# Nanobody substitutions against sarcosine oxidase subunit gamma

The target is sarcosine oxidase subunit gamma from Elioraea.

Target sequence: MEQIETGELAWRLAIEQRSGIETAVLEGTEVSGARLRIMVMPPGGESVLLEVEGLAWPLGEGQNHAVALRLPSGARWPAHLRFVGAETMQVTVPLHGQRLLAGLRAARWVRIEHHEHLLMLTLPPRSAVDALQALATGYRPGGAAASPVAACPG

Starting nanobody, numbered sequentially along the chain: QVQLQESGGGLVQAGGSLRLSCAASGRTSSLLLMGWFRQAPGKEREFVAAISSFGSYRKYVDSVKGRFTISRDNSKNTVYLEMNSLKPEDTAVYYCGASKEVRFGIPSEDDFDYWGQGTQVTVSS

Co-folded model of the target and the binder:
Amino acid sequence: MEQIETGELAWRLAIEQRSGIETAVLEGTEVSGARLRIMVMPPGGESVLLEVEGLAWPLGEGQNHAVALRLPSGARWPAHLRFVGAETMQVTVPLHGQRLLAGLRAARWVRIEHHEHLLMLTLPPRSAVDALQALATGYRPGGAAASPVAACPG
Amino acid sequence: QVQLQESGGGLVQAGGSLRLSCAASGRTSSLLLMGWFRQAPGKEREFVAAISSFGSYRKYVDSVKGRFTISRDNSKNTVYLEMNSLKPEDTAVYYCGASKEVRFGIPSEDDFDYWGQGTQVTVSS
């Protein structure tokens, strides 16, 4: 069994342009320069995208793989992994994104599994996942919210 | 492209109260976090409190918890720091800061992109 894992990450939340769409991105940066990003795609939608940059995971030939995400609770989500360029992989869980985020909020790690290959990702603190959920439901800075999540009055 | 203006500082007796304001102008729609730092003479600038634009994130330094309250008026792009039960050790120049991102961990100066010029708070014993 072969396992790769991220170390300690520094986390930030920002709005980024992704394919012309303002998207809330929760990004962790390892001291080595590796990055883990978590986002809901599309904004307000049901898919969760985990993006890993700067970490090699040699799965053999092919740009696309069926994988699973596993939490410490034992919960398992089917997912699709796609390699994007030389050093970036995207892992998409296409459905039940709010349930997945709730699981990620409660966990210190998530493991991506492909046969005997394991990739362990260190997860953000609870407050960071809560912040991502708040932005992903369509709240926009400056009061242009399109969802029931209102700007905090103070 | 973002300007911050503090107000509300002054001289107050120990045990008293002050309310600081920080009004943001310019391209404020990109700001996700606003907050307060303070700098006493001969010391480094230290974090006091911060609040997110989406409301679910507030943070205070331990020494001010229960005494200071940060709040936000989104219609005015203004954050407030209500300071109660003031102590001489709260004496400092208070700076407003703003950021296009929220960083999780112990807040530092490097987490903020924009700064005001500061307002003096003096608490006499």

Every structure and every effect on binding here is a computational prediction, and none has been measured.

## 1. R103A

Problem: Is the R103A variant's predicted binding stronger or weaker?

Solution: Stronger, and this variant becomes the baseline. Binder position 103, in CDR3, only grazes target Trp11 and Arg12, whether it holds arginine or alanine. The gain appears nearby, where binder Asp111 forms a salt bridge with target Arg12. Removing a neighbouring positive charge plausibly makes that pairing easier.

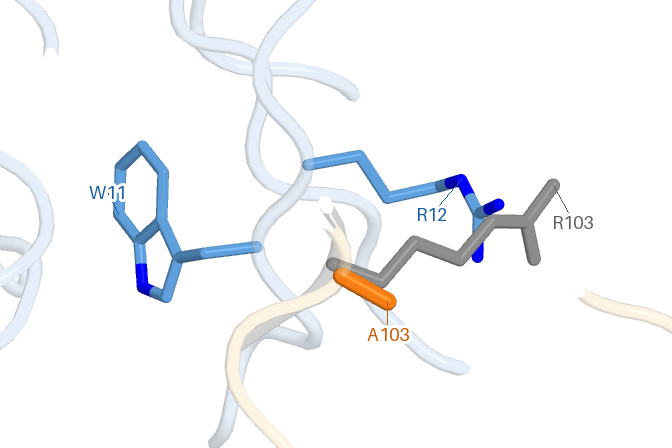
R103A beside target Trp11 and Arg12, with the old side chain gray, the new one orange and target residues blue. Throughout, dashed lines are the polar contacts of just the one model drawn; the text follows the consensus of the predictions, so the two can differ.

## 2. S53L + S56V

Problem: Does S53L + S56V leave the modelled affinity unchanged?

Solution: No, it rises greatly, and both CDR2 substitutions join the baseline. Binder Ser56 has no steady partner, whereas Val56 rests against the target helix at Asp130, Ala131 and Ala134. Binder Leu53 brushes target Tyr139, as the serine does, and also Leu135.

The pose shifts: binder Phe54 trades target Leu13 and Ala131 for Ala134 and Gly138, while binder Val102 settles against Leu13. Extra nonpolar contact with the helix probably helps, though neither substitution is tested alone.

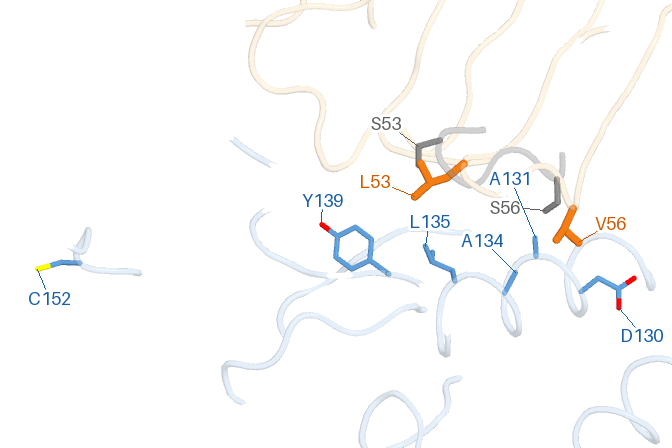
S53L + S56V with target Asp130, Ala131, Ala134, Leu135 and Tyr139.

## 3. L32Y + F54L

Problem: Is L32Y + F54L predicted to weaken binding?

Solution: Yes, severely, so the baseline stays. Binder Leu32, in CDR1, normally sits against target Ala14, Ile15 and Leu135, while binder Phe54 covers Ala134, Leu135, Gly138 and Tyr139. The variant cannot be placed reliably. Tyrosine may crowd the first site, or leucine may underfill the second.

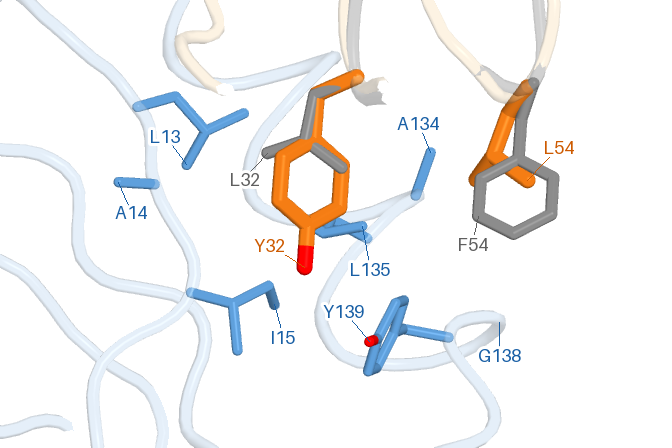
L32Y + F54L overlaid on the baseline pose, near target Ala14, Ile15, Leu135 and Tyr139.

## 4. S29D + L53Y + Y57V

Problem: Which word fits the computed binding of S29D + L53Y + Y57V: stronger or weaker?

Solution: Stronger, and all three carry forward. Binder Tyr53 lies against target Leu135 and Tyr139, which leucine only brushes. In CDR2, Val57 exchanges tyrosine's packing on target Ser127 for a light touch on Ser127 and Ala131. In CDR1, Asp29 gives up serine's contact with target Gly143 and sits near Glu22, a like charge.

As the pose shifts, binder Ser30 gains target Ile15 and binder Phe104 gains Ser127. Binder Val56, Glu101 and Val102 lose packing against target Ala134, Ala14 and Leu13, respectively. The new aromatic ring is a plausible benefit, but its contribution cannot be separated from the others.

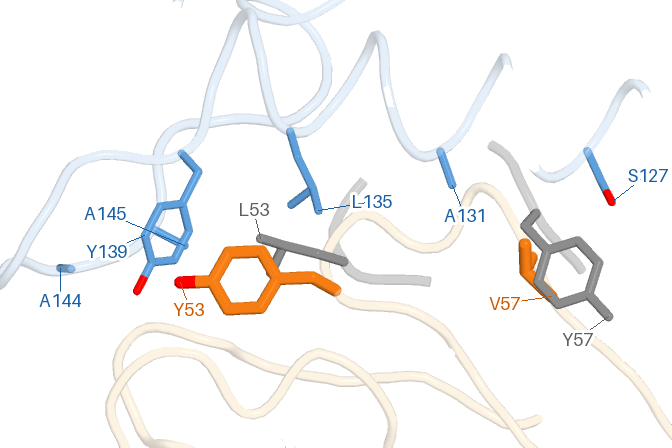
L53Y + Y57V with target Ser127, Ala131, Leu135 and Tyr139.

## 5. L33Q + V56S + F104I

Problem: Does L33Q + V56S + F104I leave the predicted affinity intact?

Solution: No, it drops sharply, and the variant is set aside with its pose uncertain. In the baseline, CDR3's Phe104 nestles among target Trp11, Arg12, Leu13, Leu26, Ser127, Ala128 and Ala131, a site isoleucine may fill poorly. V56S also removes the valine lying against target Asp130 and Ala131. Binder Leu33, in CDR1, has no steady target contact, so any effect there is probably indirect.

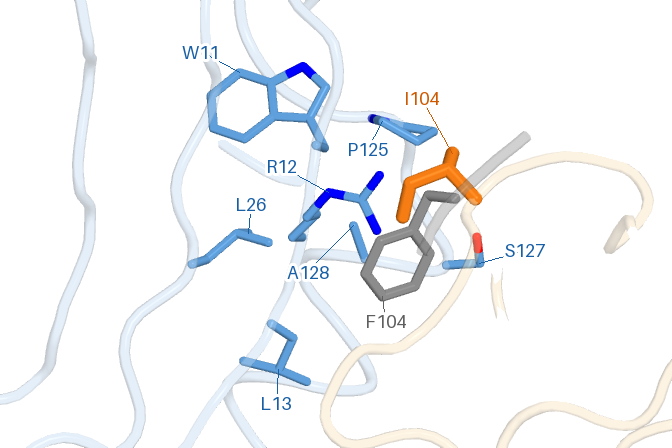
F104I overlaid on the baseline pose, among target Trp11, Leu13, Leu26 and Ala128.

## 6. S30W + V102W + F104M

Problem: Does S30W + V102W + F104M weaken modelled binding?

Solution: Yes, greatly, and no dependable pose emerges. The baseline keeps Ser30, which touches target Ile15 and makes a backbone hydrogen bond to Tyr139. It also keeps Val102 and Phe104, whose backbones pair with those of target Leu13 and Trp11. Bulky tryptophans could disturb these close approaches, and flexible methionine may replace a flat ring poorly.

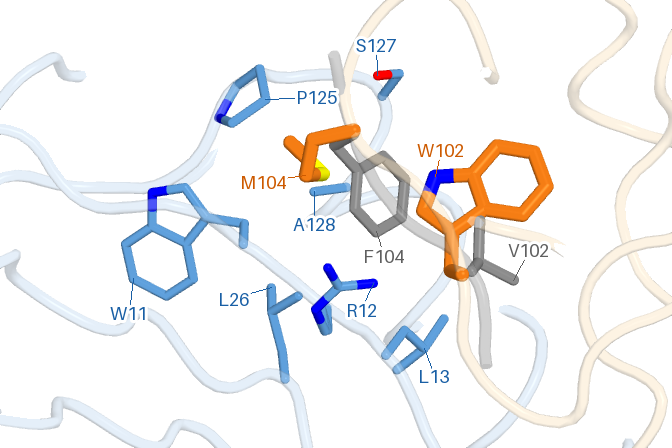
V102W + F104M overlaid on the baseline pose, beside target Trp11, Arg12 and Leu13.

## 7. S30M

Problem: Stronger or weaker: what is the prediction for S30M?

Solution: Weaker, so serine stays. Binder Met30 still contacts target Ile15, but the backbone hydrogen bond to Tyr139 disappears. Binder Tyr53 and Phe54 also lose their packing against Tyr139, although binder Ala103 gains contact with target Arg12. The longer side chain seems to unsettle the residues gathered around the target's tyrosine.

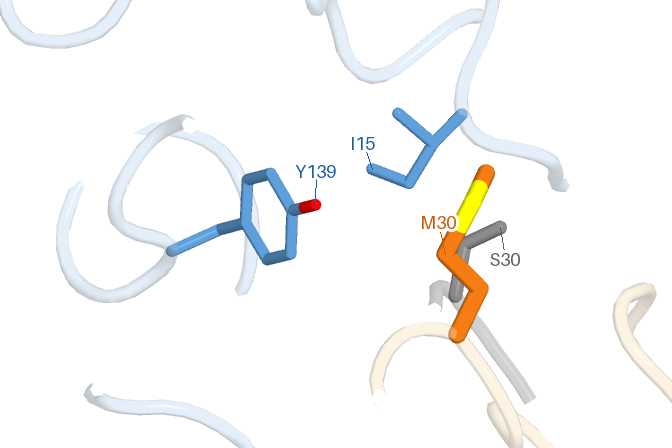
S30M with target Ile15 and Tyr139.

## 8. D29P + L32I + K100Y

Problem: Is the computed affinity preserved with D29P + L32I + K100Y?

Solution: No, it falls far below the baseline. Binder Pro29 removes the like charge near target Glu22 and skims Tyr139. Binder Ile32 keeps target Ala14 and Leu135 but swaps Ile15 for Leu13. In CDR3, Tyr100 grazes target Leu13 and Ala14, as lysine does, and also Ile15. Proline's rigidity or isoleucine's branching might distort CDR1, but the contacts identify no single cause.

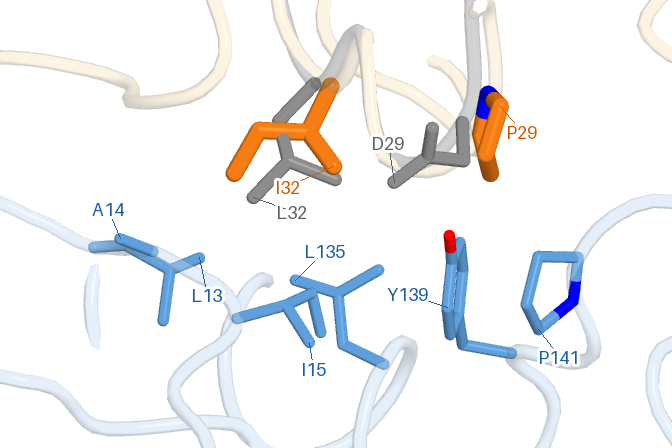
D29P + L32I with target Leu13, Ala14, Ile15, Leu135 and Tyr139.

## 9. D29G + L32R + A103G

Problem: Is D29G + L32R + A103G expected to weaken binding?

Solution: Yes, by a wide margin, and the baseline holds. Without a trustworthy pose, the explanation is tentative. Binder Arg32 would bring a charge into the nonpolar patch of target Ala14, Ile15 and Leu135. The glycines replace residues with little packing, but could loosen CDR1 and CDR3.

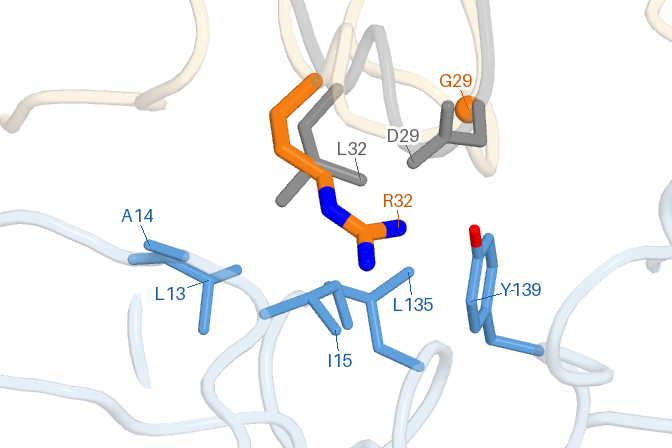
D29G + L32R overlaid on the baseline pose, near target Ala14, Ile15 and Leu135.

## 10. D29H + L32I + Y53W

Problem: Does predicted binding come out stronger or weaker with D29H + L32I + Y53W?

Solution: Much weaker, with no clear placement, so nothing carries forward. Histidine removes the negative charge near target Glu22, yet any benefit is outweighed. Binder Leu32 and Tyr53 both lean on target Leu135, and reshaping them together may spoil that shared fit.

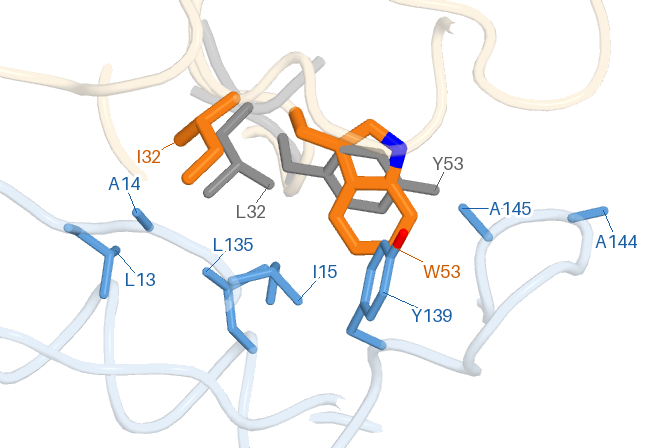
L32I + Y53W overlaid on the baseline pose, near target Ile15, Leu135 and Tyr139.

## 11. D29W + L32I + V56N

Problem: Does the modelled affinity hold up under D29W + L32I + V56N?

Solution: No, it drops steeply, and the pose is unresolved. Binder Asn56 puts a polar amide where valine meets target Asp130 and Ala131, while binder Trp29 adds bulk near Glu22. Variants 8, 10 and 11 all contain L32I and all fare badly, which casts suspicion on it without isolating it. The baseline stays.

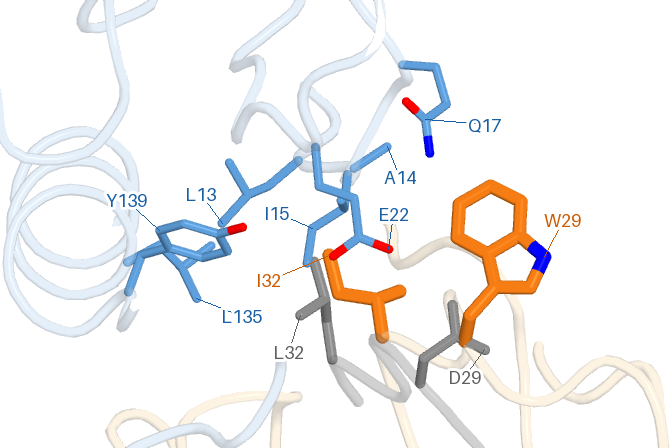
D29W + L32I with target Ala14, Ile15, Glu22 and Leu135.

## 12. F54S + V102T

Problem: Does F54S + V102T weaken computed binding?

Solution: Yes, heavily, and the variant, lacking a reliable pose, is dropped. Serine cannot span the stretch from target Ala134 to Tyr139 that binder Phe54 covers. Binder Thr102 could in principle keep valine's backbone bond to target Leu13, so the missing ring is the likelier cause, though unproven.

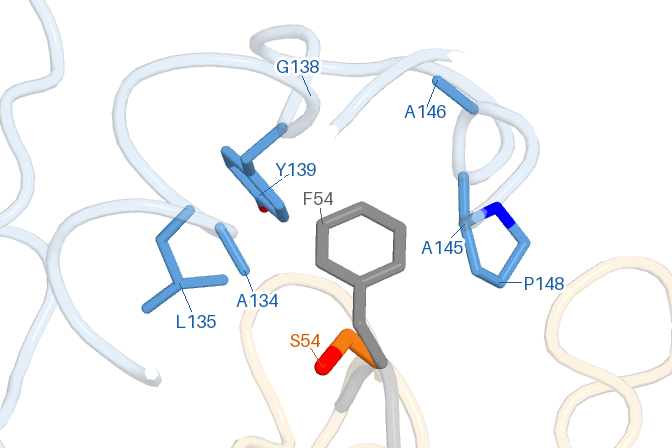
F54S overlaid on the baseline pose, beside target Ala134, Leu135, Gly138 and Tyr139.

## 13. L32Q + F54Y + E101S

Problem: Which describes the predicted binding of L32Q + F54Y + E101S: stronger or weaker?

Solution: Far weaker than the baseline, with an uncertain pose. Serine cannot reproduce the salt bridge from binder Glu101, in CDR3, to target Arg12. Binder Gln32 and Tyr54 also bring polar groups toward the largely nonpolar surface around target Leu135. Any of the three could contribute.

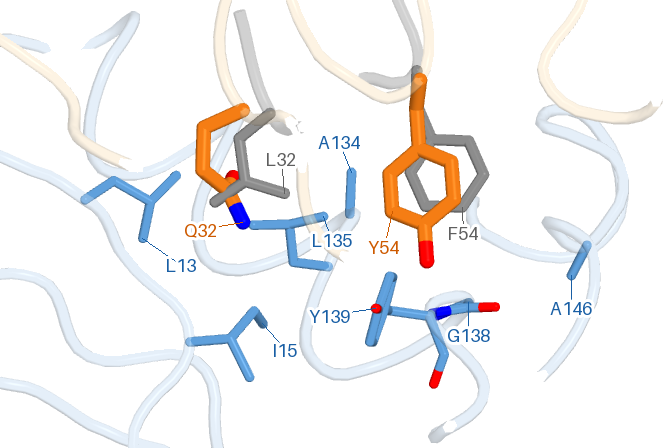
L32Q + F54Y overlaid on the baseline pose, near target Ile15, Ala134, Leu135 and Tyr139.

## 14. Y53K + E101D

Problem: Does Y53K + E101D leave the expected affinity intact?

Solution: No, it falls a long way, and neither substitution is kept. Binder Asp101 retains the salt bridge with target Arg12 despite its shorter reach. Binder Lys53, however, merely skims target Leu135, where tyrosine lies against both Leu135 and Tyr139. This points toward lost aromatic packing, without excluding a cost from the shorter acid.

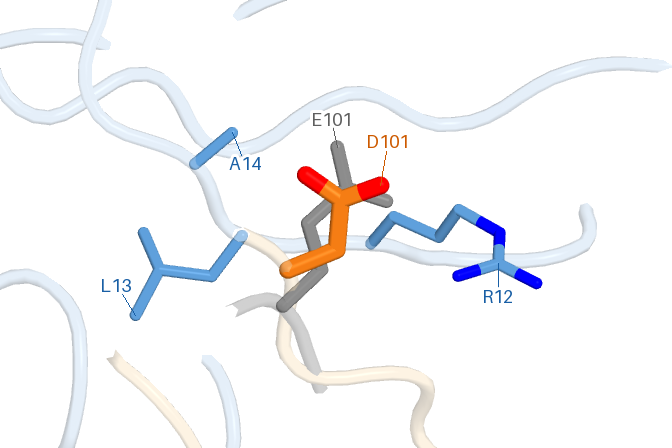
E101D with target Arg12, Leu13 and Ala14.

## 15. V57T

Problem: Is V57T predicted to weaken binding?

Solution: Yes, greatly, so valine remains. The two binder side chains are similar in shape, and both touch target Ser127 and Ala131 only lightly. The contacts do not explain so large a loss. One possibility is that threonine's hydroxyl gives up water without finding a new partner.

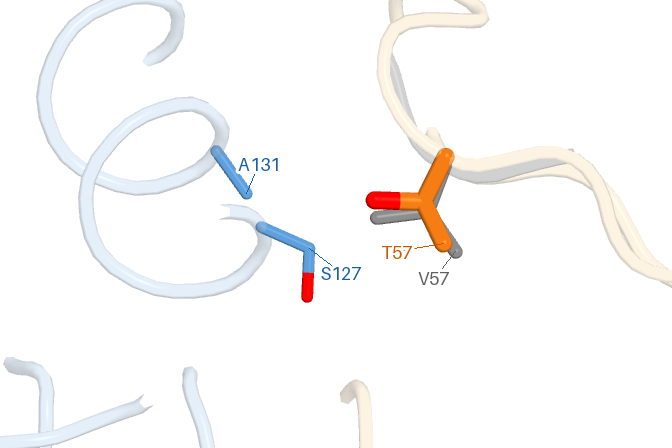
V57T with target Ser127 and Ala131.

## 16. V57K + E101Q

Problem: Is modelled binding stronger or weaker for V57K + E101Q?

Solution: Much weaker, with no credible pose, and the baseline stands. Binder Gln101 keeps glutamate's size but lacks the charge that pairs with target Arg12. Binder Lys57 adds a long, charged chain near target Ser127 and Ala131. Since position 57 is sensitive on its own, the salt bridge cannot take all the blame with any certainty.

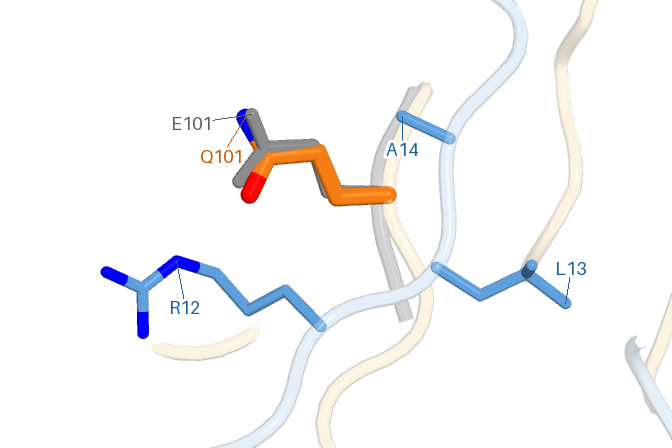
E101Q overlaid on the baseline pose, beside target Arg12, Leu13 and Ala14.

## 17. L32W + Y53K + A103E

Problem: Is the predicted affinity maintained with L32W + Y53K + A103E?

Solution: No, it plunges, and the variant is discarded without a settled pose. Binder Trp32 may be too large for leucine's place beside target Ile15, and binder Lys53 again removes the ring lying against Leu135 and Tyr139. Binder Glu103 might attract target Arg12, but it does not rescue this combination.

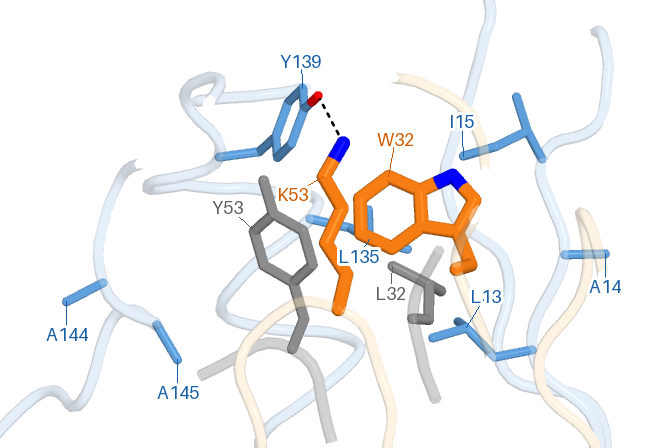
L32W + Y53K overlaid on the baseline pose, near target Ile15, Leu135 and Tyr139.

## 18. F54I

Problem: Does F54I weaken computed binding?

Solution: Yes, sharply, so phenylalanine stays. Binder Ile54 keeps target Ala134 and Gly138 but loses Leu135 and Tyr139, and binder Val56 loses Ala131. A new hydrogen bond from binder Tyr53 to the backbone of target Arg140 does not compensate. Hydrophobicity alone appears insufficient here: the site seems to need the ring's breadth.

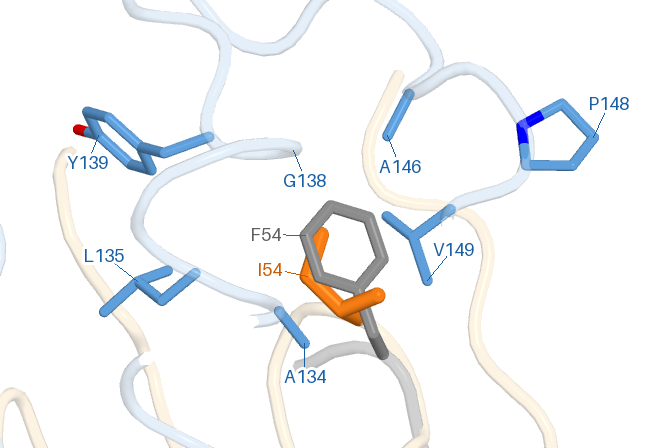
F54I with target Ala134, Leu135, Gly138 and Tyr139.

## What the predictions favor

The best design is variant 4, predicted to bind far more strongly than the starting nanobody, from which it differs by S29D + S53Y + S56V + Y57V + R103A.

Final sequence: QVQLQESGGGLVQAGGSLRLSCAASGRTDSLLLMGWFRQAPGKEREFVAAISYFGVVRKYVDSVKGRFTISRDNSKNTVYLEMNSLKPEDTAVYYCGASKEVAFGIPSEDDFDYWGQGTQVTVSS

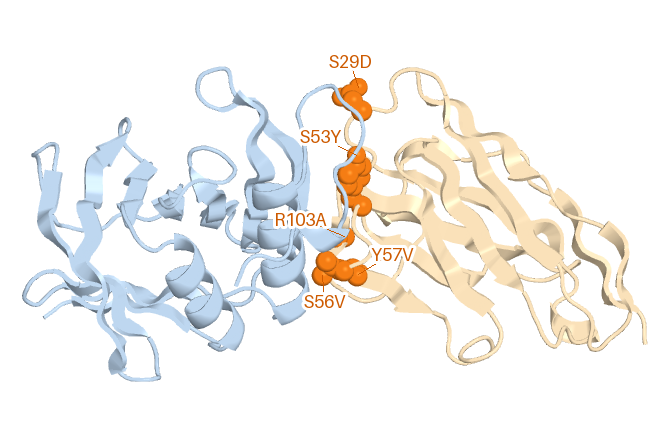
The final complex, with the target pale blue, the binder pale orange and side chains that differ from the start as orange spheres.

Along the target's Trp11 to Leu13 strand, the predictions favor backbone pairing by binder Val102 and Phe104, with the latter's ring tucked between strand and helix. Near target Arg12, they favor an acid at binder position 101 and alanine over arginine at 103.

Against the target helix, they favor an aromatic and nonpolar CDR2, with Tyr53, Phe54, Val56 and Val57. In CDR1, they favor a small Ser30 beside target Tyr139, and Leu32 on the patch formed by target Ala14, Ile15 and Leu135. Binder Asp29 has no demonstrated benefit of its own.

The clearest substitutions to avoid are F54I, V57T and, less severely, S30M, each tested alone. Every variant replacing binder Leu32, Tyr53, Glu101, Val102 or Phe104 also fares badly, although always with other substitutions present. On that less direct evidence, the predictions favor preserving these residues and keeping added charge or bulk out of the nonpolar contacts.